The target was a HEAT repeat protein from Streptosporangiales.

Target sequence: MLEQTTNAAIVEAATFAVSSAFLRTEGSPHPRLLALAAAYVDDADQPLQLRVRMLSAIGHSQSPEATAHLLRALHRPEVQFQTQAAFDLAHGDHLEAHRELLERVAASWPDDASYLAEEVRRVLAGEDD

Starting minibinder sequence: MNLFGRFLSKSERYQYEFLQLMKEILKEYEEELEESGGTDPELKIAIKSLRKSIEIMEEYFLQ

A model of the two together, with the target as the first chain:
Amino acid sequence: MLEQTTNAAIVEAATFAVSSAFLRTEGSPHPRLLALAAAYVDDADQPLQLRVRMLSAIGHSQSPEATAHLLRALHRPEVQFQTQAAFDLAHGDHLEAHRELLERVAASWPDDASYLAEEVRRVLAGEDD
Amino acid sequence: MNLFGRFLSKSERYQYEFLQLMKEILKEYEEELEESGGTDPELKIAIKSLRKSIEIMEEYFLQ
Repeated sequence: MLEQTTNAAIVEAATFAVSSAFLRTEGSPHPRLLALAAAYVDDADQPLQLRVRMLSAIGHSQSPEATAHLLRALHRPEVQFQTQAAFDLAHGDHLEAHRELLERVAASWPDDASYLAEEVRRVLAGEDD
Repeated sequence: MNLFGRFLSKSERYQYEFLQLMKEILKEYEEELEESGGTDPELKIAIKSLRKSIEIMEEYFLQ
């Protein structure tokens, strides 16, 4: 119960980093908030599922800073990071810019890796109808 | 850092840092809105979003 409550608050902070960082027209995401969220993603002492959720929240934006974090996650060894980052890139405005990389990474996943992996492969194959 | 005569776990420290940083940003945005005469619609939206998220985090952390 307490651990679940703490984890939910961290996920809400990640969602909030996205909302706060990207509602202003004048600028980049708020750099300290984005840096804290990215530090959480990079902290191996934190639960993997929550680190991946934090990455997803960062990746809801179309900003170059958020995209850079997604691209870094594609190079991580954990399939959970790769599939989440690829999913966010595939459904964003940056699909065509990164298509070749996404196809290469997706080819490395087991056939039954996850629902997200399945969705990424469908998008890359052009099955969006 | 010590809230109850004990050290916070690493997860509790992240939660605390996120909450404190968001409050700081809210104050900065509120000051910026006042300086602009209270008319910047995107800043108003950002402030509203910040207030909502702080309220949610406080429900989970400080209840």

Nothing was measured in the laboratory: all structures were computed, and each effect was judged by how a prediction model scored the interface.

The first candidate, Phe18Val+Leu21Phe, was predicted to bind far worse than the starting design. In the binder's first helix, Phe18 had packed against target Ala13, Leu33, Leu36, Ala37 and Met54, and Leu21 against target Arg32 and Leu33. The candidate could not be placed reliably on the target. Valine may have underfilled the hydrophobic patch, or phenylalanine may have crowded its edge.

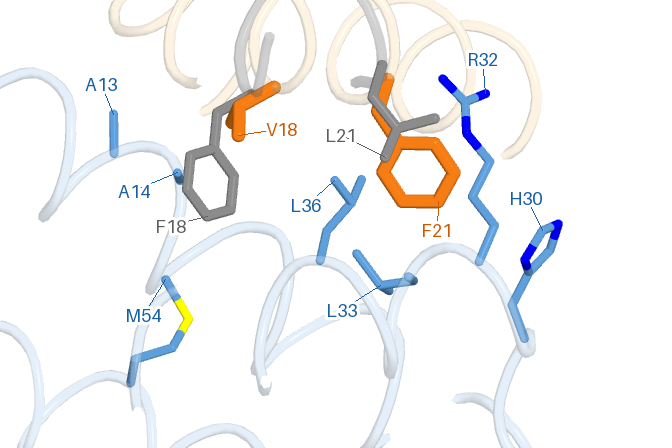
Phe18Val+Leu21Phe near target Ala13, Arg32, Leu33, Leu36 and Met54, with old side chains gray, new ones orange and target residues blue. These views use one predicted model apiece and draw its polar contacts as dashes; a bond that most other predictions lack is treated as absent in the text.

Tyr14Asn was expected to hurt greatly. This first-helix tyrosine had lain against target Leu36, Tyr40, Asp43 and Gln46 and hydrogen-bonded to Asp43. With asparagine, no dependable binding arrangement emerged. The short amide presumably supplied neither the ring's packing surface nor its reach.

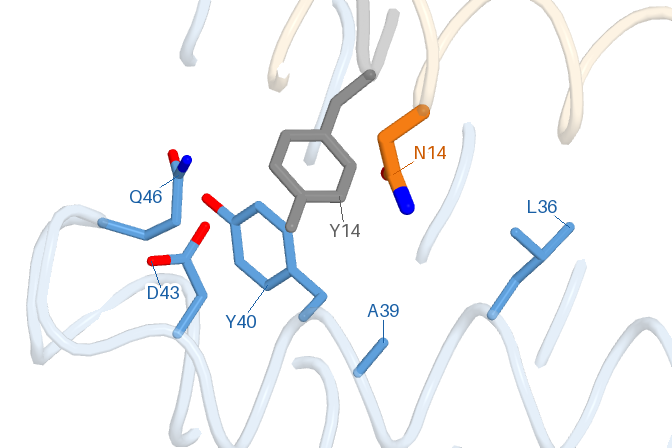
Tyr14Asn with target Leu36, Tyr40, Asp43 and Gln46.

Leu21Ile+Ala46Gln was predicted to bind better and became the incumbent. Binder Ile21 kept the contacts with target Arg32 and Leu33 and added Leu36, suggesting that its branched shape suited this surface. On the binder's second helix, Gln46 packed against target Leu23, which alanine had only grazed, and Met57 gained target Glu12. Either swap could have supplied the benefit.

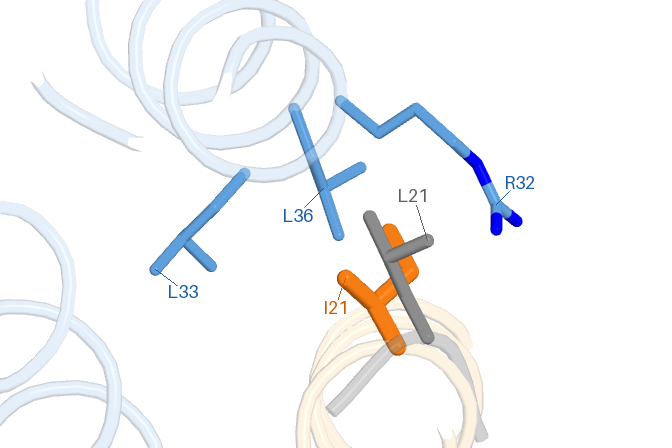
Leu21Ile beside target Arg32, Leu33 and Leu36.

Glu12Ser+Met57Phe was far inferior to the incumbent by the score. Binder Glu12, on the first helix, had hardly reached target Thr6, whereas Met57 had rested on target Ala9, Glu12 and Ala13. The modelled complex became too uncertain to assign new contacts. A rigid ring may have fitted poorly where flexible methionine had lain, although the serine could also have contributed.

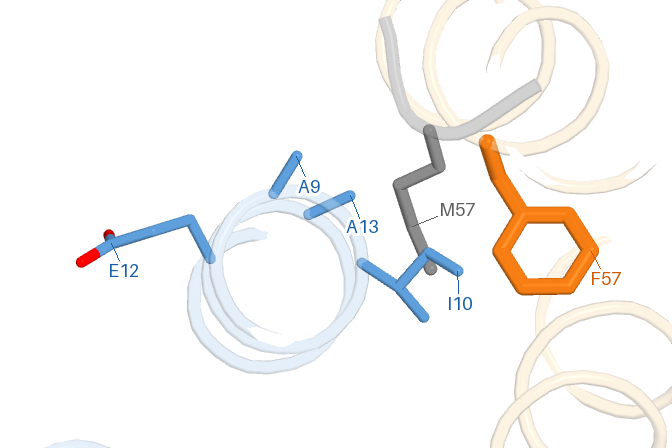
Met57Phe near target Ala9, Ile10, Glu12 and Ala13.

The single swap Gln15Leu was expected to help and was carried forward. Glutamine at this first-helix position had touched target Ala9; leucine packed on Ile10 instead, a hydrophobic pairing that plausibly explained the gain. The binder also shifted. Its Tyr14 gained packing and a backbone hydrogen bond with target Ala39, and its Phe18 exchanged target Ala13 for Val18. Binder Met22 and Gln46 lost target Phe16 and Leu23, respectively.

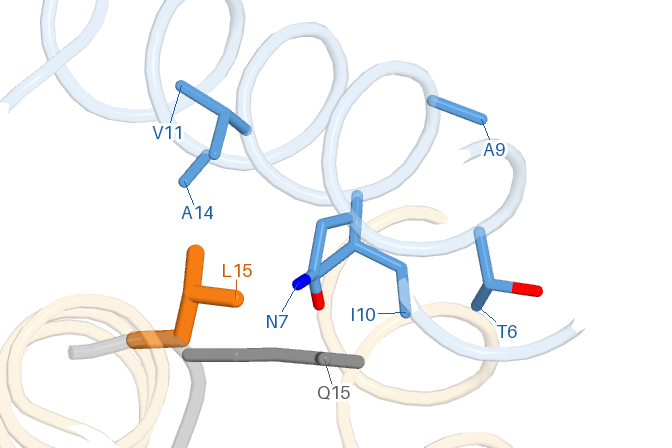
Gln15Leu among target Ala9, Ile10, Val11 and Ala14.

Ser11Gln+Glu12Asn was predicted to be deleterious. Binder Ser11, early in the first helix, had hydrogen-bonded to target Gln46, but the longer glutamine lay against target Asn7 and Val11 instead. Asn12 removed a negative charge near target Glu3 and only brushed Asn7. The lost hydrogen bond may have outweighed any relief of repulsion.

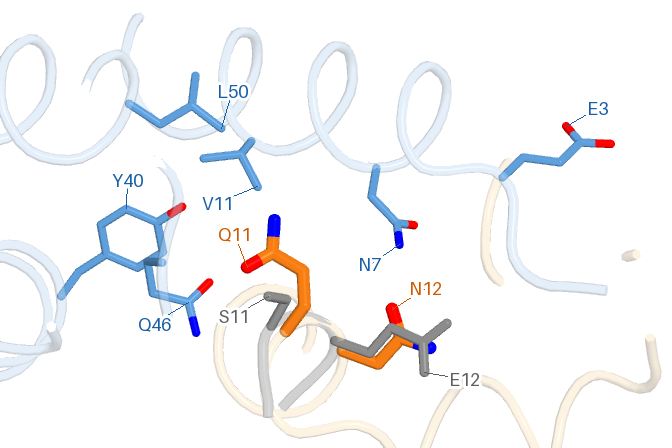
Ser11Gln+Glu12Asn with target Glu3, Asn7, Val11 and Gln46.

Ile56Leu+Tyr60His, both in the second helix, was predicted to be neutral, and the incumbent stayed. Binder Leu56 largely gave up isoleucine's contact with target Ala13. His60 retained tyrosine's packing on target Ile10 but not its hydrogen bond to Asn7. Binder Ser11 also lost its bond to target Gln46, so that bond alone seemed insufficient to explain the preceding result.

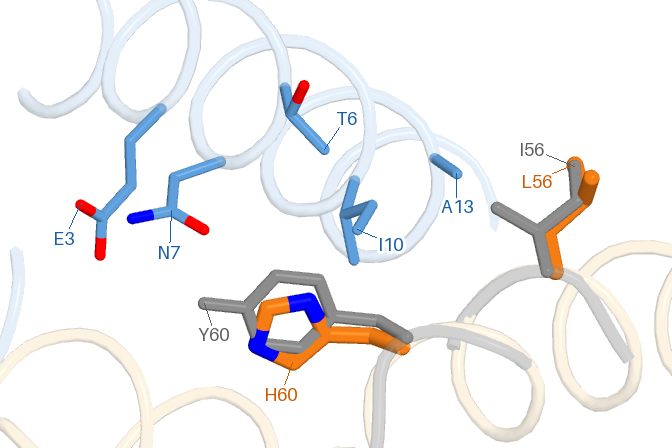
Ile56Leu+Tyr60His near target Asn7, Ile10 and Ala13.

Tyr60His alone was expected to make little difference and was not adopted. Histidine again covered target Ile10 without bonding to Asn7. A smaller ring apparently sufficed near the end of the binder's second helix, and the hydrogen bond seemed dispensable.

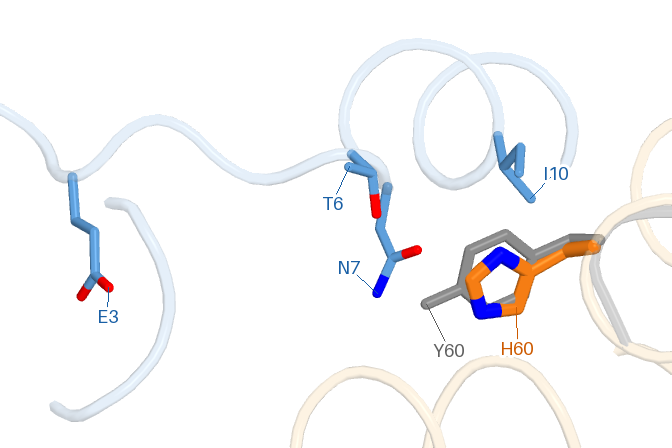
Tyr60His beside target Asn7 and Ile10.

Tyr14His+Leu43Val was expected to be a much weaker binder. Binder His14 still packed on target Leu36, Ala39 and Tyr40 and hydrogen-bonded to the backbone of Leu36 and Tyr40, but no longer reached Asp43 or Gln46. Binder Lys10 lost its salt bridge to Asp43 too. In the second helix, the shorter Val43 dropped leucine's contact with target Arg24. The swaps were not separated, but the result agreed with Tyr14Asn in suggesting that tyrosine's length mattered.

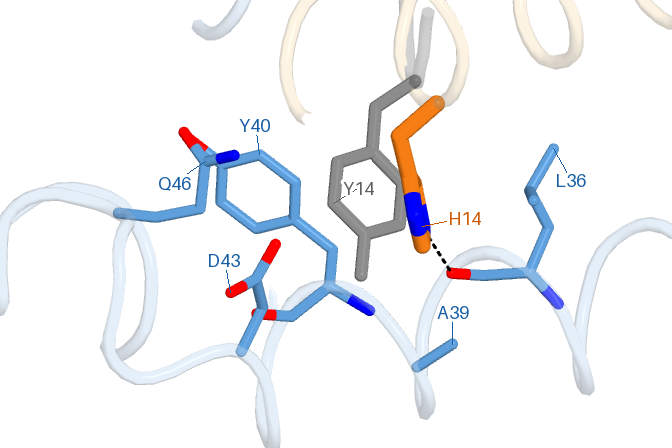
Tyr14His with target Leu36, Ala39, Tyr40, Asp43 and Gln46.

Ser11Thr+Met22Phe was superior by the score and replaced the incumbent. Binder Thr11 preserved a short hydroxyl side chain and the hydrogen bond to target Gln46. In the middle of the first helix, Phe22 kept methionine's contacts with target Ala17, Val18 and Leu33 and added Ala14, while binder Ile56 lost target Ala13. Small alanines may have left room for the ring, but its contribution could not be separated from threonine's.

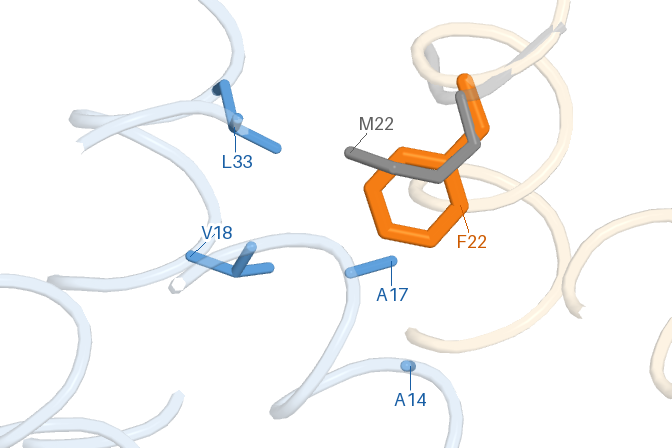
Met22Phe against target Ala14, Ala17, Val18 and Leu33.

For Leu50Ile+Phe61Ile, both in the second helix, binding was predicted to be worse. Binder Leu50 had only skimmed target Ala17, and Ile50, Phe61 and Ile61 all lacked persistent target contacts. A few contacts even appeared elsewhere, including a hydrogen bond from binder Ser53 to the backbone of target Ala13. The interface did not explain the decline.

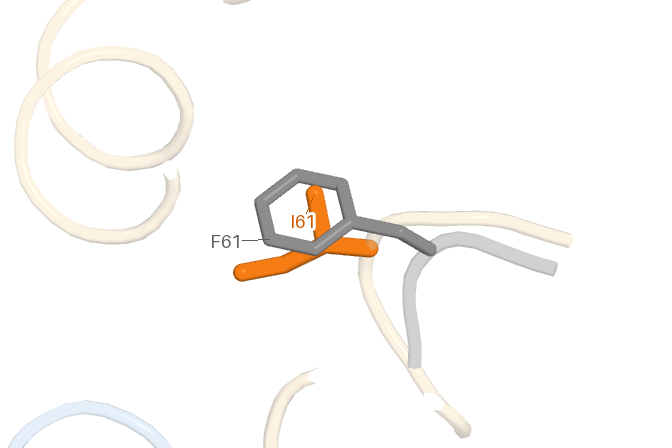
Phe61Ile, with no target residue close enough to be drawn.

Phe22Ile+Met57Glu was predicted to be strongly deleterious. Of phenylalanine's four target partners, binder Ile22 retained only Ala17. Glu57 still touched target Ala14, as methionine had, but brought a charge to a nonpolar surface, and binder Lys10 stopped packing on target Asp43. The cost of stripping water from that carboxylate was one plausible cause, and isoleucine's fit was another.

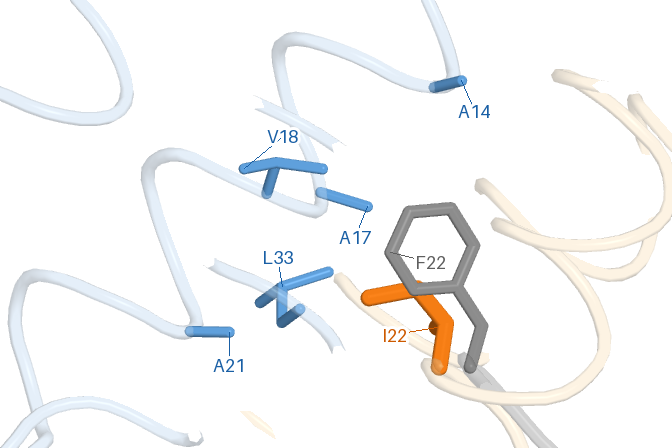
Phe22Ile near target Ala14, Ala17, Val18 and Leu33.

Phe4Asn left the score essentially unchanged and was not kept. Neither side chain engaged the target steadily from this loop near the binder's N terminus, which probably explained why such a different chemistry was tolerated.

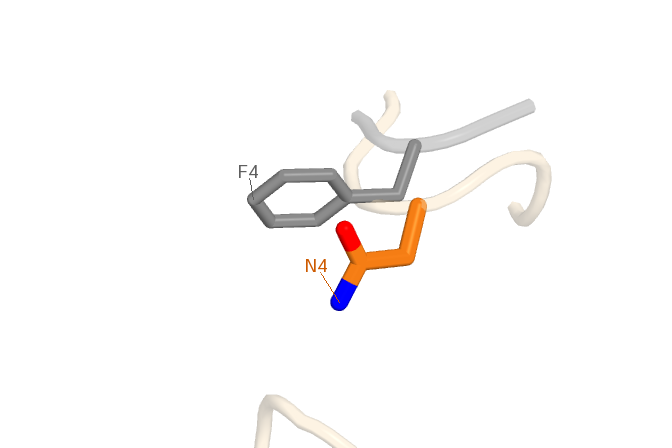
Phe4Asn, with no target residue near enough to appear.

Glu12Tyr+Gln46Val was expected to hurt. Binder Tyr12 lost glutamate's marginal contact with target Asn7. Binder Gln46 had by then been packing on target Arg24, whereas the shorter valine met Ser20. Binder Lys10 again lost its packing on target Asp43, although several contacts formed elsewhere, including a hydrogen bond from binder Ser49 to target Ser20. Losing the long polar side chain beside Arg24 may have mattered, but neither swap was tested alone.

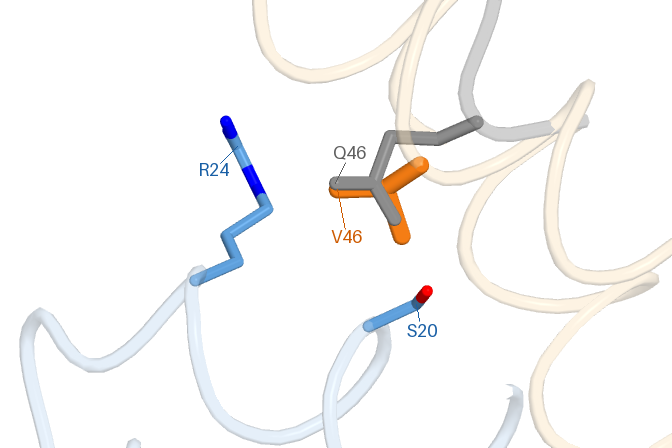
Gln46Val with target Ser20 and Arg24.

Glu17Phe+Leu50Ile was predicted to bind about as well as the incumbent, which remained in place. On the first helix, Phe17 packed against target Leu36 just as glutamate had, so the ring found no additional partner. Binder Ile50 again lost the faint contact with target Ala17. Its apparent tolerance here pointed tentatively to Phe61Ile as the cause of the earlier decline.

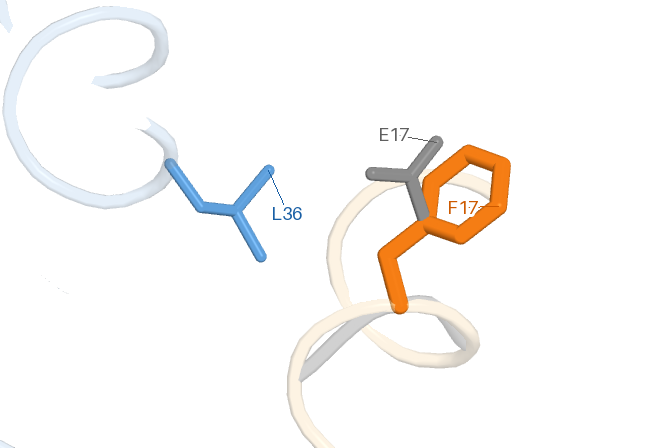
Glu17Phe beside target Leu36.

By the score, Glu12Gly+Phe18Leu was inferior. Binder Phe18 had spanned target Val18, Leu33, Leu36, Ala37 and Met54, but leucine reached only Leu36. Binder Ile21, Phe22 and Gln46 also lost contacts, while Ile56 gained target Ile10 and Ala13. As with valine, a smaller residue at position 18 probably underfilled the patch. Gly12 made no lasting target contact and may also have loosened the helix.

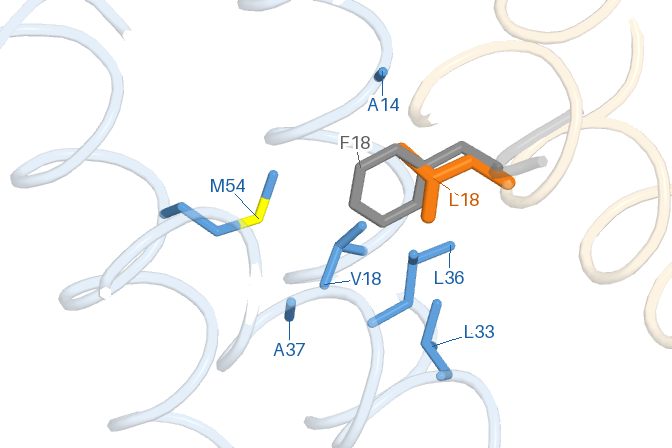
Phe18Leu with target Val18, Leu33, Leu36, Ala37 and Met54.

Tyr29Phe+Met57Ile was expected neither to help nor to hurt, and was set aside. Late in the first helix, Phe29 kept target Arg24 and added Ala21, suggesting that the hydroxyl was unnecessary. Binder Ile57 kept target Ala14 and added Ile10, and binder Asp40 formed a salt bridge with target Arg24. These additions brought no predicted gain, but unlike phenylalanine and glutamate, isoleucine at position 57 appeared tolerated.

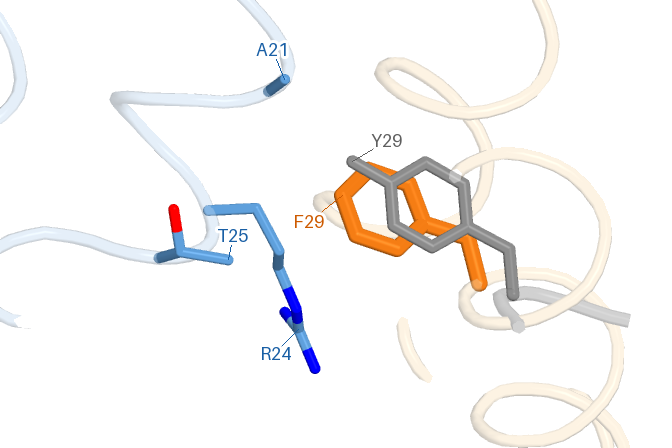
Tyr29Phe near target Ala21, Arg24 and Thr25.

A neutral effect was predicted for Ile45Met+Ile56Leu, so the incumbent stood. Second-helix position 45 stayed clear of the target with either residue. Binder Leu56 packed on target Ile10, which isoleucine had scarcely touched, and binder Gln46 gained a hydrogen bond to target Arg24. These peripheral contacts apparently counted for little.

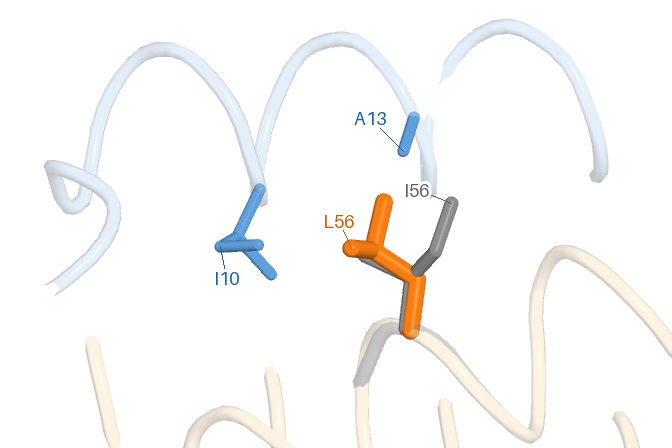
Ile56Leu beside target Ile10 and Ala13.

Phe22Leu+Ile56Leu scored about level with the incumbent and was not retained. Binder Leu22 touched only target Ala17, losing Ala14, Val18 and Leu33, while the contacts of binder Leu56 with target Ile10 and binder Gln46 with target Arg24 reappeared. Leucine lost the same partners as Ile22 had, so those losses alone seemed unlikely to explain the large drop with Phe22Ile+Met57Glu. Glu57 or isoleucine's branching was the likelier cause.

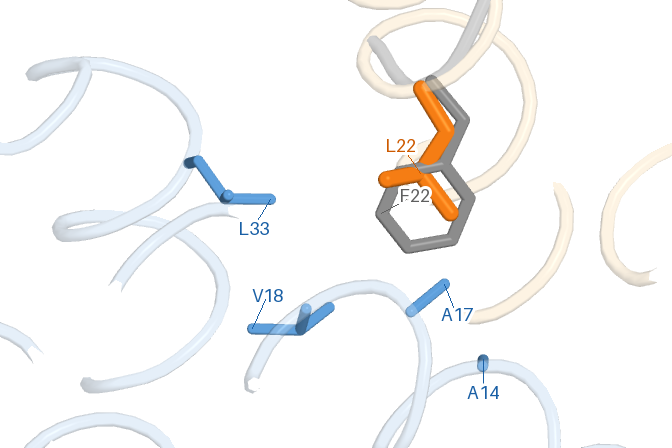
Phe22Leu with target Ala14, Ala17, Val18 and Leu33.

The best design overall carried Ser11Thr+Gln15Leu+Leu21Ile+Met22Phe+Ala46Gln. It was predicted to bind far better than the starting design, and its interface was modelled with confidence.

Final sequence: MNLFGRFLSKTERYLYEFLQIFKEILKEYEEELEESGGTDPELKIQIKSLRKSIEIMEEYFLQ

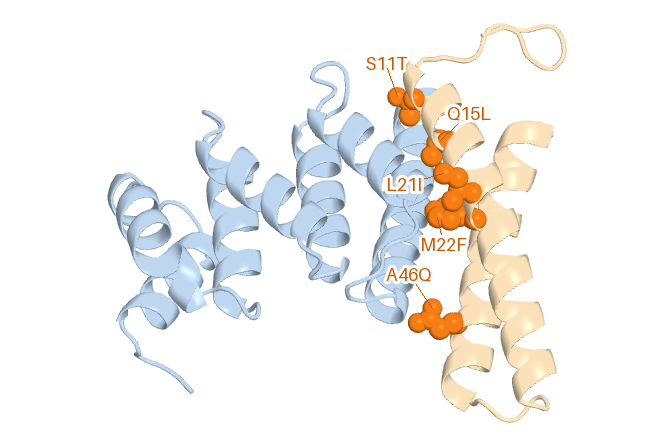
The whole final complex, with the target pale blue, the binder pale orange and side chains that differ from the start shown as orange spheres.

The predictions favored an interface carried by the binder's first helix. Tyr14 supplied a long, hydrogen-bonding aromatic side chain reaching from target Leu36 to Asp43, and Phe18 a large ring for the patch around target Val18, Leu33 and Met54. Around them, the preferred binder residues were leucine at 15 against target Ile10 and Val11, isoleucine at 21 against Leu33 and Leu36, phenylalanine or leucine at 22 over Ala17, and a short hydroxyl side chain at 11 facing Gln46. Salt bridges, never tested directly, bordered this core: binder Lys10 with target Asp43 and Asp45, binder Glu24 with target Arg32, and binder Glu32 with target Arg24. On the second helix, the favored design had Leu43 and Gln46 beside target Arg24, and position 57 accepted methionine or isoleucine.

The predictions argued against shrinking binder residue 14 or 18 and, on evidence from paired swaps only, against a ring or a negative charge at 57. Every candidate that replaced binder Glu12 or Phe61 also scored lower, though always alongside another swap. Binder positions 4, 17, 29, 45, 56 and 60 tolerated the swaps tried, but extra contacts at the edge of the interface did not reliably improve predicted binding.